User: The target is a hemerythrin-like domain-containing protein from Carboxydothermus, and the binder is a 68-residue minibinder. I want to learn what makes a design better here.
Target sequence: MANCTEVMVKEHELILRMLDILETGADKLSRGEFVPPEVFTGAVIFIREFADRFHHGKEEDVFFPALYEAGMPEENSPQELLNLEHKLGRRFVGRLDEAAEQYMDGDDGAIPAVVEAARDYVRLLRQHILKENEGLFPVAERLMSDSLKERVNQNYAEVERERFPEDTVLRFTQLVERFEHLLDIKKN
Starting binder: MERLREFVKELIEEYGGSKSARYIRLFLSDPEVVLIFLIENSSNPEEVEERMIKMVKNTVKILYKFFD

The two are predicted to dock like this:
């Protein structure tokens, strides 16, 4: 049977791993432990390129329009609310970017701002992903026809091919693995 | 903001015993944070709050329909 959300749920799994990295880094910093600033500047790159351009871009350009085609209201809808959360997330990343750059430049006075921005983003995005995985995505799977689901998956692949290097997921998976190792995060 | 908070409380009371209560509470967890963000970027905070209330109401209605 066709599905339209499995690809996106797998991408959520990688995003959740980066959220764990951010939380661990923020917790270590708040305890006075050293965390290399590259963890936070690399997380900003991950968020902007993978979580936002790659993943949210497919939601906004492919998945949400398909929901409208399938009969979901365009306005006053769960996906409209979630899209506003994408915009809020971009604001939190901007704060993290600014603070992380100051920390990279040697300004330890930026550490509280790094911690706050990281925690704000983590809290927002964990709830955001949960809303999609347990709320919106099951609705979409019930609402969309098999033929529409197949078109959605073809359109995901087209966006990926047209807009991103073929090794995008591999590169960001390797970044996540590097930071997990750096912060001594165990995955079993 | 007071209108949204009061409205969210009413929704939780109304739907809190339903099969969809878990999902409804989940979608209601962040509307206040989103509203603050939108008000900061709007010349008409009252209109923005009204739109948020409509969005939350219809989202809850959709979730209730699909999960109950």
């Amino acid at each position: 049977m066709a599905n339209c959300t499995e690809v996106m749920v797998k991408e959520h799994e990688l995003i959740l791993r980066m959220l764990d990295i951010l939380e661990t880094g923020a917790d270590k910093l708040s305890r006075g432990e050293f965390v290399p600033p590259e963890v936070f500047t690399g997380a900003v790159i991950f968020i902007r390129e993978f979580a936002d351009r790659f993943h949210h871009g497919k939601e906004e350009d492919v998945f949400f329009p398909a929901l409208y085609e399938a009969g979901m209201p365009e306005e006053n809808s769960p996906q409209e609310l979630l899209n506003l959360e994408h915009k809020l997330g971009r604001r939190f990343v901007g704060r993290l970017d600014e603070a992380a750059e100051q920390y990279m430049d040697g300004d330890d006075g930026a550490i509280p701002a790094v911690v706050e921005a990281a925690r704000d983003y983590v809290r927002l995005l964990r709830q955001h992903i949960l809303k999609e995985n347990e709320g919106l995505f099951p609705v979409a799977e019930r609402l969309m026809s098999d033929s529409l689901k197949e078109r959605v998956n073809q359109n995901y692949a087209e966006v990926e091919r047209e807009r991103f290097p073929e090794d995008t997921v591999l590169r960001f998976t390797q970044l996540v693995e590097r930071f997990e190792h750096l912060l001594d995060i165990k995955k079993n | 903001m007071e209108r949204l908070r009061e409205f969210v409380k009413e929704l939780i009371e109304e739907y809190g015993g339903s099969k969809s209560a878990r999902y409804i509470r989940l979608f209601l967890s962040d509307p206040e944070v989103v509203l603050i963000f939108l008000i900061e970027n709007s010349s008409n905070p009252e209109e923005v709050e009204e739109r948020m209330i409509k969005m939350v109401k219809n989202t809850v209605k959709i979730l209730y329909k699909f999960f109950d």
What is this target, and what does its site look like?

Expert: Hemerythrin-like domains are helical bundles that typically hold a metal center. The site here is mostly helical. The target's L81, L82, L84 and L88 offer nonpolar surface, while E80, E85, R91, K131 and E134 bring charge. The loop from M72 to S77 lies at one edge, and G135, P138 and V139 add another patch. The binder meets all this with its second and third helices. Structures and outcomes alike are computed: each verdict on binding is a prediction based on scoring a modelled interface, not a measurement.

User: The starting design is the first baseline. The first round makes three mutations: F37E and L38Y in the second helix, and R51V in the third. What happens?

Expert: Together they are expected to reduce affinity, so the baseline stays. In the baseline, F37 packs against the target's K87, L88 and R91, L38 packs against L84, and R51 forms a salt bridge with E80. The mutant's pose is too uncertain to read new contacts. One likely factor is that V51 has no charge with which to keep the E80 salt bridge, but the round can't separate the three.

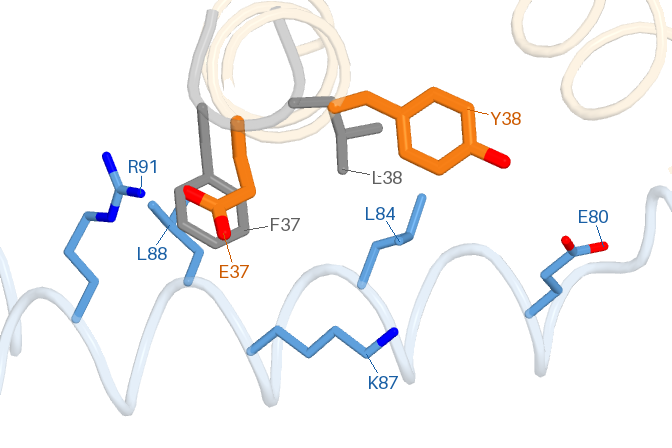
Close-up of F37E and L38Y, with the old side chains in gray, the new ones in orange and target residues including L84, K87, L88 and R91 in blue. Throughout, dashed lines are the polar contacts of just the one model drawn; the text goes by what most predictions agree on, which may be fewer bonds.

User: The next round tries R22K and F27N in the second helix with I62A in the third. How do they fare?

Expert: The trio is predicted to reduce affinity by a large margin, and the baseline is unchanged. Before the change, R22 pairs with the target's E134, F27 packs against P78, L82 and K131, and I62 packs against M72, P73 and P78. The new pose is again unreliable. N27 and A62 are both smaller than what they replace, so lost nonpolar packing is a reasonable inference. R22K keeps its positive charge, and its own effect can't be told.

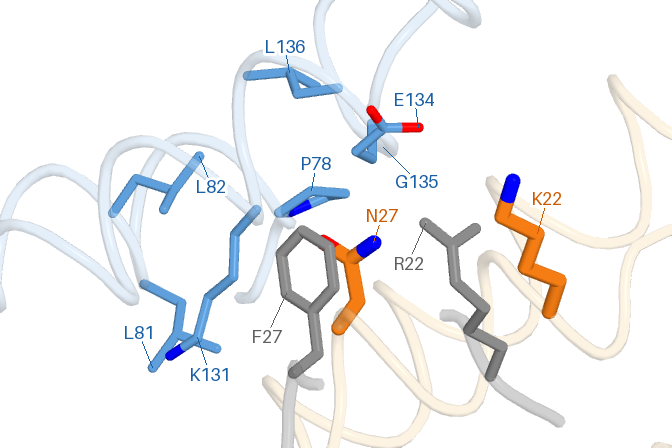
Close-up of F27N and R22K, with target residues including P78, L82, K131 and E134.

User: What about F27R together with F37Y, both in the second helix?

Expert: This pair, too, is expected to cut affinity sharply, and it is not carried forward. The baseline's F27 covers P78, L82 and K131 on the target, and F37 covers K87, L88 and R91. No trustworthy pose shows what replaces those contacts. R27 would bring a positive charge to a place where F27 touches the positively charged K131, which may be part of the problem. Y37 stays aromatic but adds a polar group, and its share of the loss is unknown.

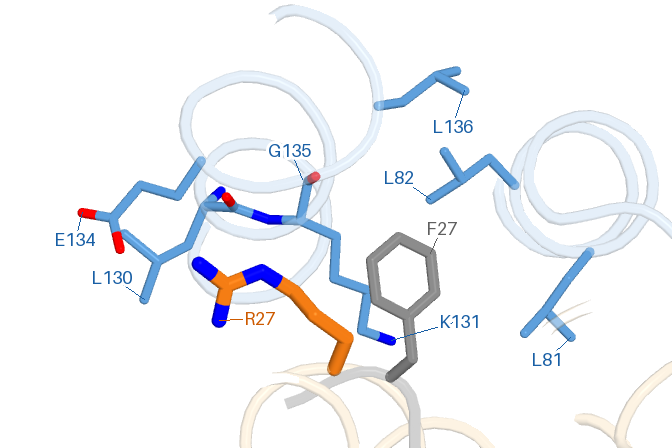
Close-up of F27R, laid onto the earlier design's pose, with target residues including L82, K131 and E134.

User: Now R22V in the second helix, with K54A and N58I in the third?

Expert: Affinity is predicted to fall, so the baseline holds. V22 makes no lasting contact with the target, whereas R22 had its salt bridge with E134. A54 keeps only a trace of K54's packing against N76. I58 still packs against N76 but gives up the hydrogen bond that N58's side chain makes to that residue's backbone. The inference is that two nonpolar replacements can't supply the lost polar interactions, though the mutations aren't tested apart.

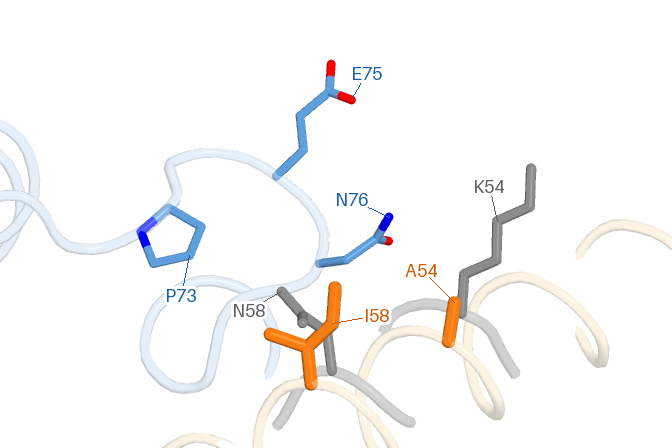
Close-up of N58I and K54A beside the target's P73, E75 and N76.

User: The next round has a single mutation, F67L, near the end of the third helix. What does it do?

Expert: F67L is expected to enhance affinity, and it becomes part of the new baseline. F67 packs against the target's G135, P138, V139 and R142. L67 keeps the first three and lets go of R142, while the neighboring L63 gains packing against G135. Because the mutation stands alone, the gain belongs to it. The contacts only partly explain it; a smaller nonpolar side chain may simply suit this patch better.

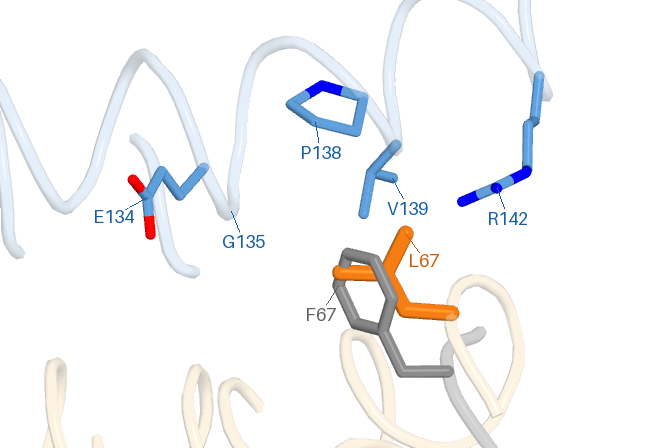
Close-up of F67L among the target's G135, P138, V139 and R142.

User: From that baseline, what do Y23K in the second helix and L63Y and L67K in the third do?

Expert: They are predicted to reduce affinity greatly, and the baseline stays. K23 nearly loses Y23's packing against E134. Y63 actually gains, reaching P78, G135 and V139 and making a hydrogen bond to the backbone of L136. K67, however, gives up G135, P138 and V139 for slight contact with R142. A positive side chain facing the positive R142 is a plausible liability, and new contacts elsewhere, including a D30 salt bridge with R123, don't rescue the combination.

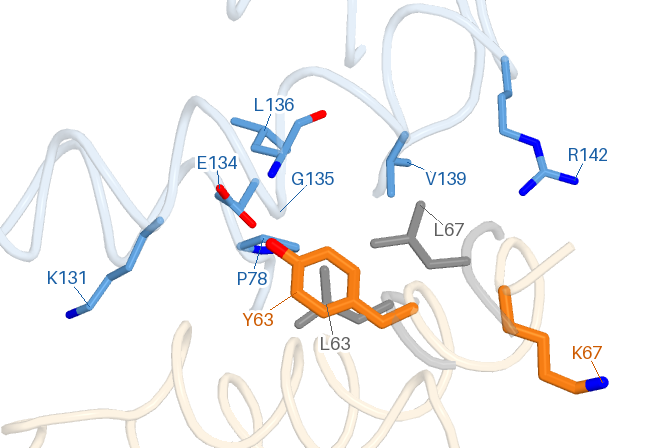
Close-up of L63Y and L67K, with target residues including G135, L136, V139 and R142.

User: And L67I, alone?

Expert: It is expected to reduce affinity, so L67 stays in the baseline. L67 packs against G135, P138 and V139; I67 keeps only V139. Isoleucine is as nonpolar as leucine and the same size, so its different branching is the likely reason it covers less here.

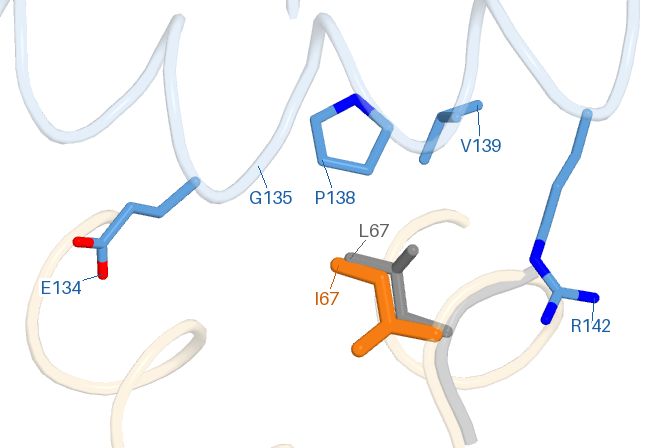
Close-up of L67I near the target's G135, P138 and V139.

User: What follows from Y23V in the second helix and K54N in the third?

Expert: The pair is predicted to enhance affinity by a large margin, and both mutations join the baseline. V23 still packs against E134, as Y23 did, while N54 has little left of K54's packing against N76. Elsewhere, T59's side chain gains a hydrogen bond to the backbone of S77. That bond may help, but the listed contacts don't account for so large a gain, and the round can't say which mutation matters more.

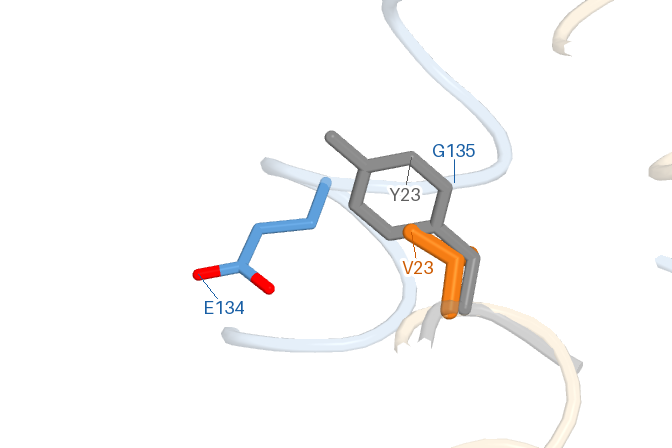
Close-up of Y23V beside the target's E134 and G135.

User: Next is S29Y, in the middle of the second helix. Does it change anything?

Expert: Predicted affinity is about the same, so S29 remains. S29 makes a hydrogen bond to the target's Q127; Y29 has only marginal contact with it. F27 picks up packing against G135, which may offset the loss. The larger aromatic side chain seems to bring no net benefit.

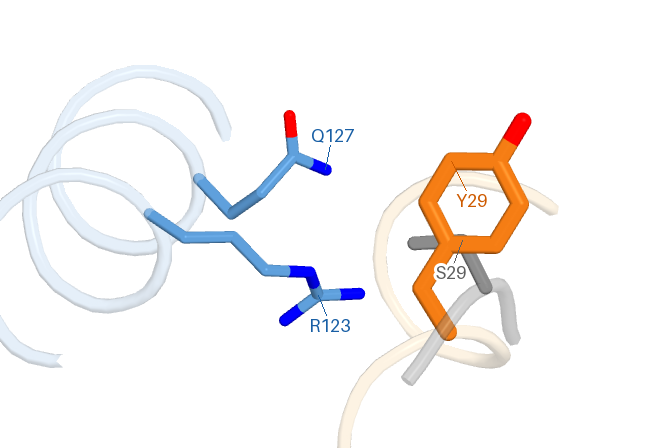
Close-up of S29Y with the target's R123 and Q127.

User: How about D30S in the second helix with F66Q in the third?

Expert: Affinity is expected to hold steady, and neither mutation is carried forward. D30 has a salt bridge with K131 but also sits near E85, another negative charge. S30 swaps both for hydrogen bonds to E85 and K131. Q66 keeps F66's packing against V139 and L143, as well as the hydrogen bond from the binder's own backbone to R142. V33 gains packing against L88, while S29 loses its bond to Q127. Relief of the D30–E85 repulsion may be balanced by the lost salt bridge.

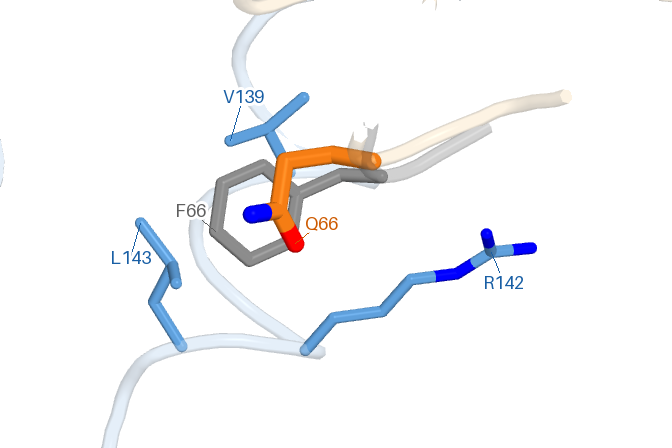
Close-up of F66Q with the target's V139, R142 and L143.

User: And I62L in the third helix?

Expert: No real change in affinity is predicted, and I62 stays. L62 keeps the packing against P73 and P78 but drops M72. Both side chains are nonpolar and equal in size, which probably explains why the swap is tolerated.

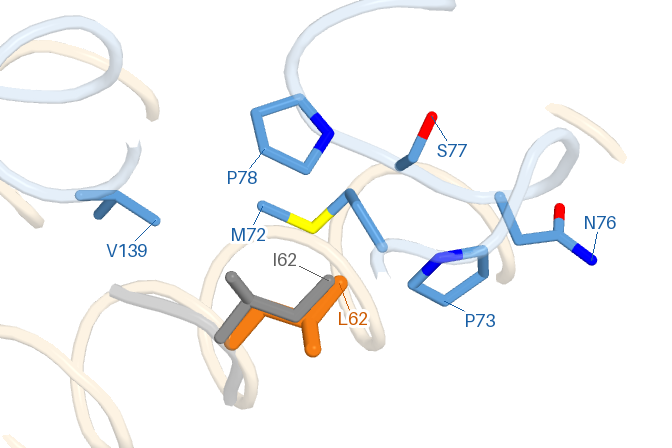
Close-up of I62L with target residues including M72, P73 and P78.

User: The following round combines V23Q and L26E in the second helix with N58R in the third. What is the result?

Expert: Affinity is predicted to drop, and the baseline is kept. Q23 still packs against E134. E26 holds on to L130 but loses L26's packing against K131 and now sits near E134. R58 trades N58's hydrogen bond to the backbone of N76 for one to the backbone of E75, and packs against P73 and N76. The likeliest weakness is the negative E26 close to the negative E134, though the other two mutations could contribute.

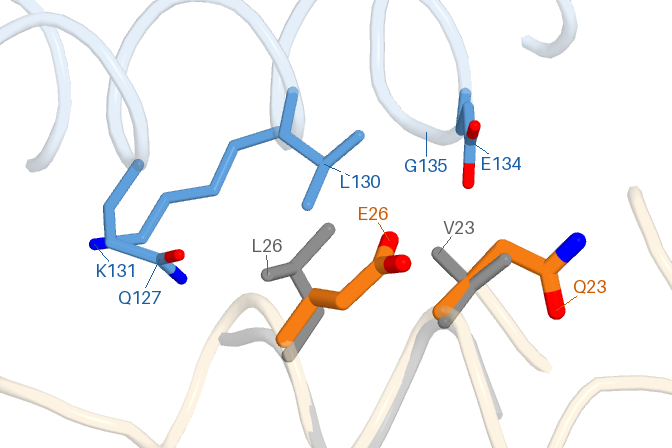
Close-up of L26E and V23Q, with target residues including L130, K131 and E134.

User: Now D30T in the second helix, with T59I and F66Q in the third?

Expert: The three are expected to enhance affinity, and all become part of the baseline. T30 replaces D30's salt bridge with K131, and its close approach to E85, with hydrogen bonds to both residues and packing against E85. I59 gives up T59's hydrogen bond to the backbone of S77 but packs against S77, P78 and L81. Q66 keeps V139 and the backbone hydrogen bond to R142, losing L143. There are costs: L63 loses G135 and L67 loses P138. More nonpolar contact from I59 may tip the balance, but the round doesn't isolate it.

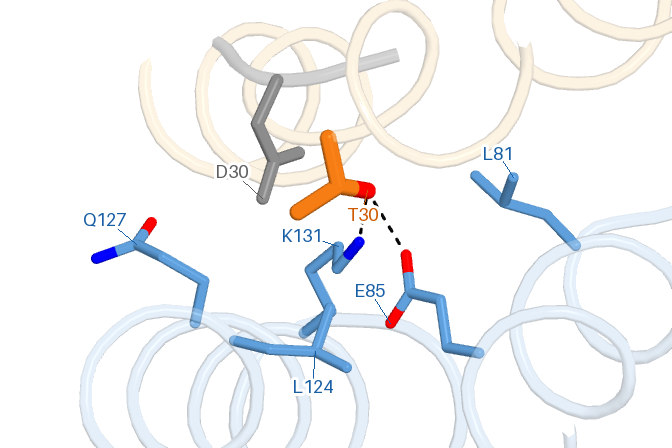
Close-up of D30T, with target residues including E85, Q127 and K131.

User: What do F27Q in the second helix and M55S and N58Y in the third do to that baseline?

Expert: They are predicted to reduce affinity greatly, so none is kept. The whole pose shifts. Q27 retains K131, adding a hydrogen bond to its backbone, but loses P78 and L82. S55 bonds to the backbones of N76 and S77 and packs against P78, yet gives up M55's packing against E80, L81 and L84. Y58 moves from N76 to M72 and P73. Replacing nonpolar F27 and M55 with polar side chains probably weakens the packing.

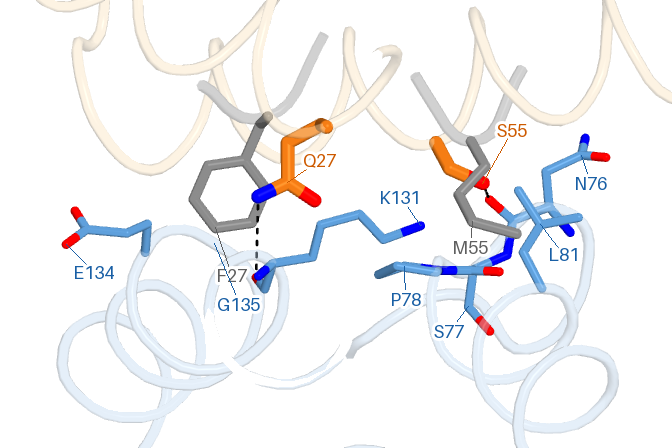
Close-up of M55S and F27Q, the old binder laid onto the new pose, with target residues including N76, P78, L81 and K131.

User: And F27Q with V33A and F37L, all in the second helix?

Expert: This combination is also expected to lower affinity by a wide margin, and the baseline stands. Q27 again touches K131 but not P78 or L82. A33 loses V33's steady packing against L88. L37 keeps L88 and adds F92, but leaves K87 and R91. All three replacements offer less nonpolar bulk, a likely shared reason.

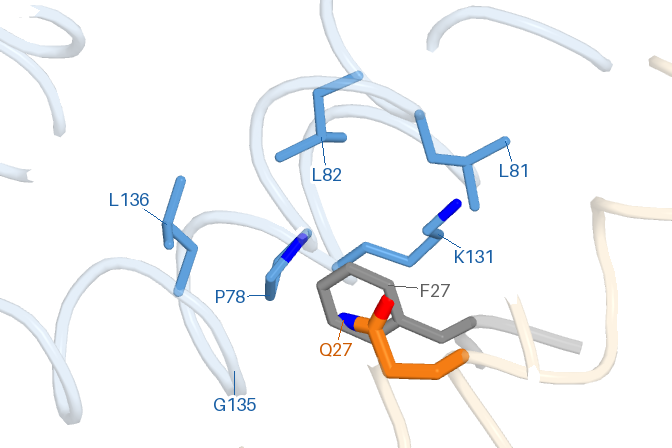
Close-up of F27Q, with target residues including P78, L82 and K131.

User: That is the last round. Which design is best overall?

Expert: The best is the baseline set by D30T, T59I and F66Q, which also carries F67L, Y23V and K54N. Its affinity is predicted to be far higher than the starting design's, though whether it really binds is unknown.
Final binder: MERLREFVKELIEEYGGSKSARVIRLFLSTPEVVLIFLIENSSNPEEVEERMINMVKNIVKILYKQLD

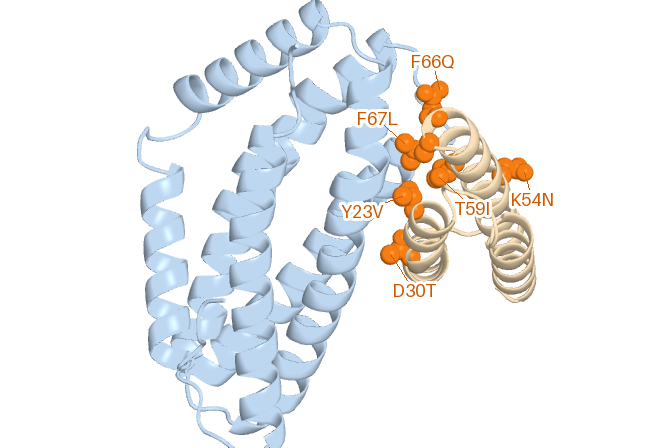
The whole final complex, with the target in pale blue, the binder in pale orange and the side chains that differ from the start as orange spheres.

User: So what does this target want from a binder?

Expert: The predictions favor a nonpolar core in the second helix. F27 covers P78 and L82, and every round that replaces it, with N, R or Q, does much worse, though always alongside other mutations. F37 belongs over K87, L88 and R91; E, Y and L there all appear in losing combinations. L26, V33 and M55 also look worth keeping nonpolar, with the same caveat.

The clearest lesson is at position 67, where single mutations favor L over both F and I against the patch around V139. K there appears only in a losing combination. Position 62 accepts I or L.

Polar contacts matter at the edges. R22 and R51 pair with E134 and E80, and N58 holds the backbone of N76; rounds that change them lose, but never in isolation. At position 30, T bonds to both E85 and K131 without D's negative charge near E85. V23, N54, I59 and Q66 come in with winning combinations, so their individual worth remains open.

What to avoid, then, is polar or charged replacements in the nonpolar core, and negative charge near E134 or E85.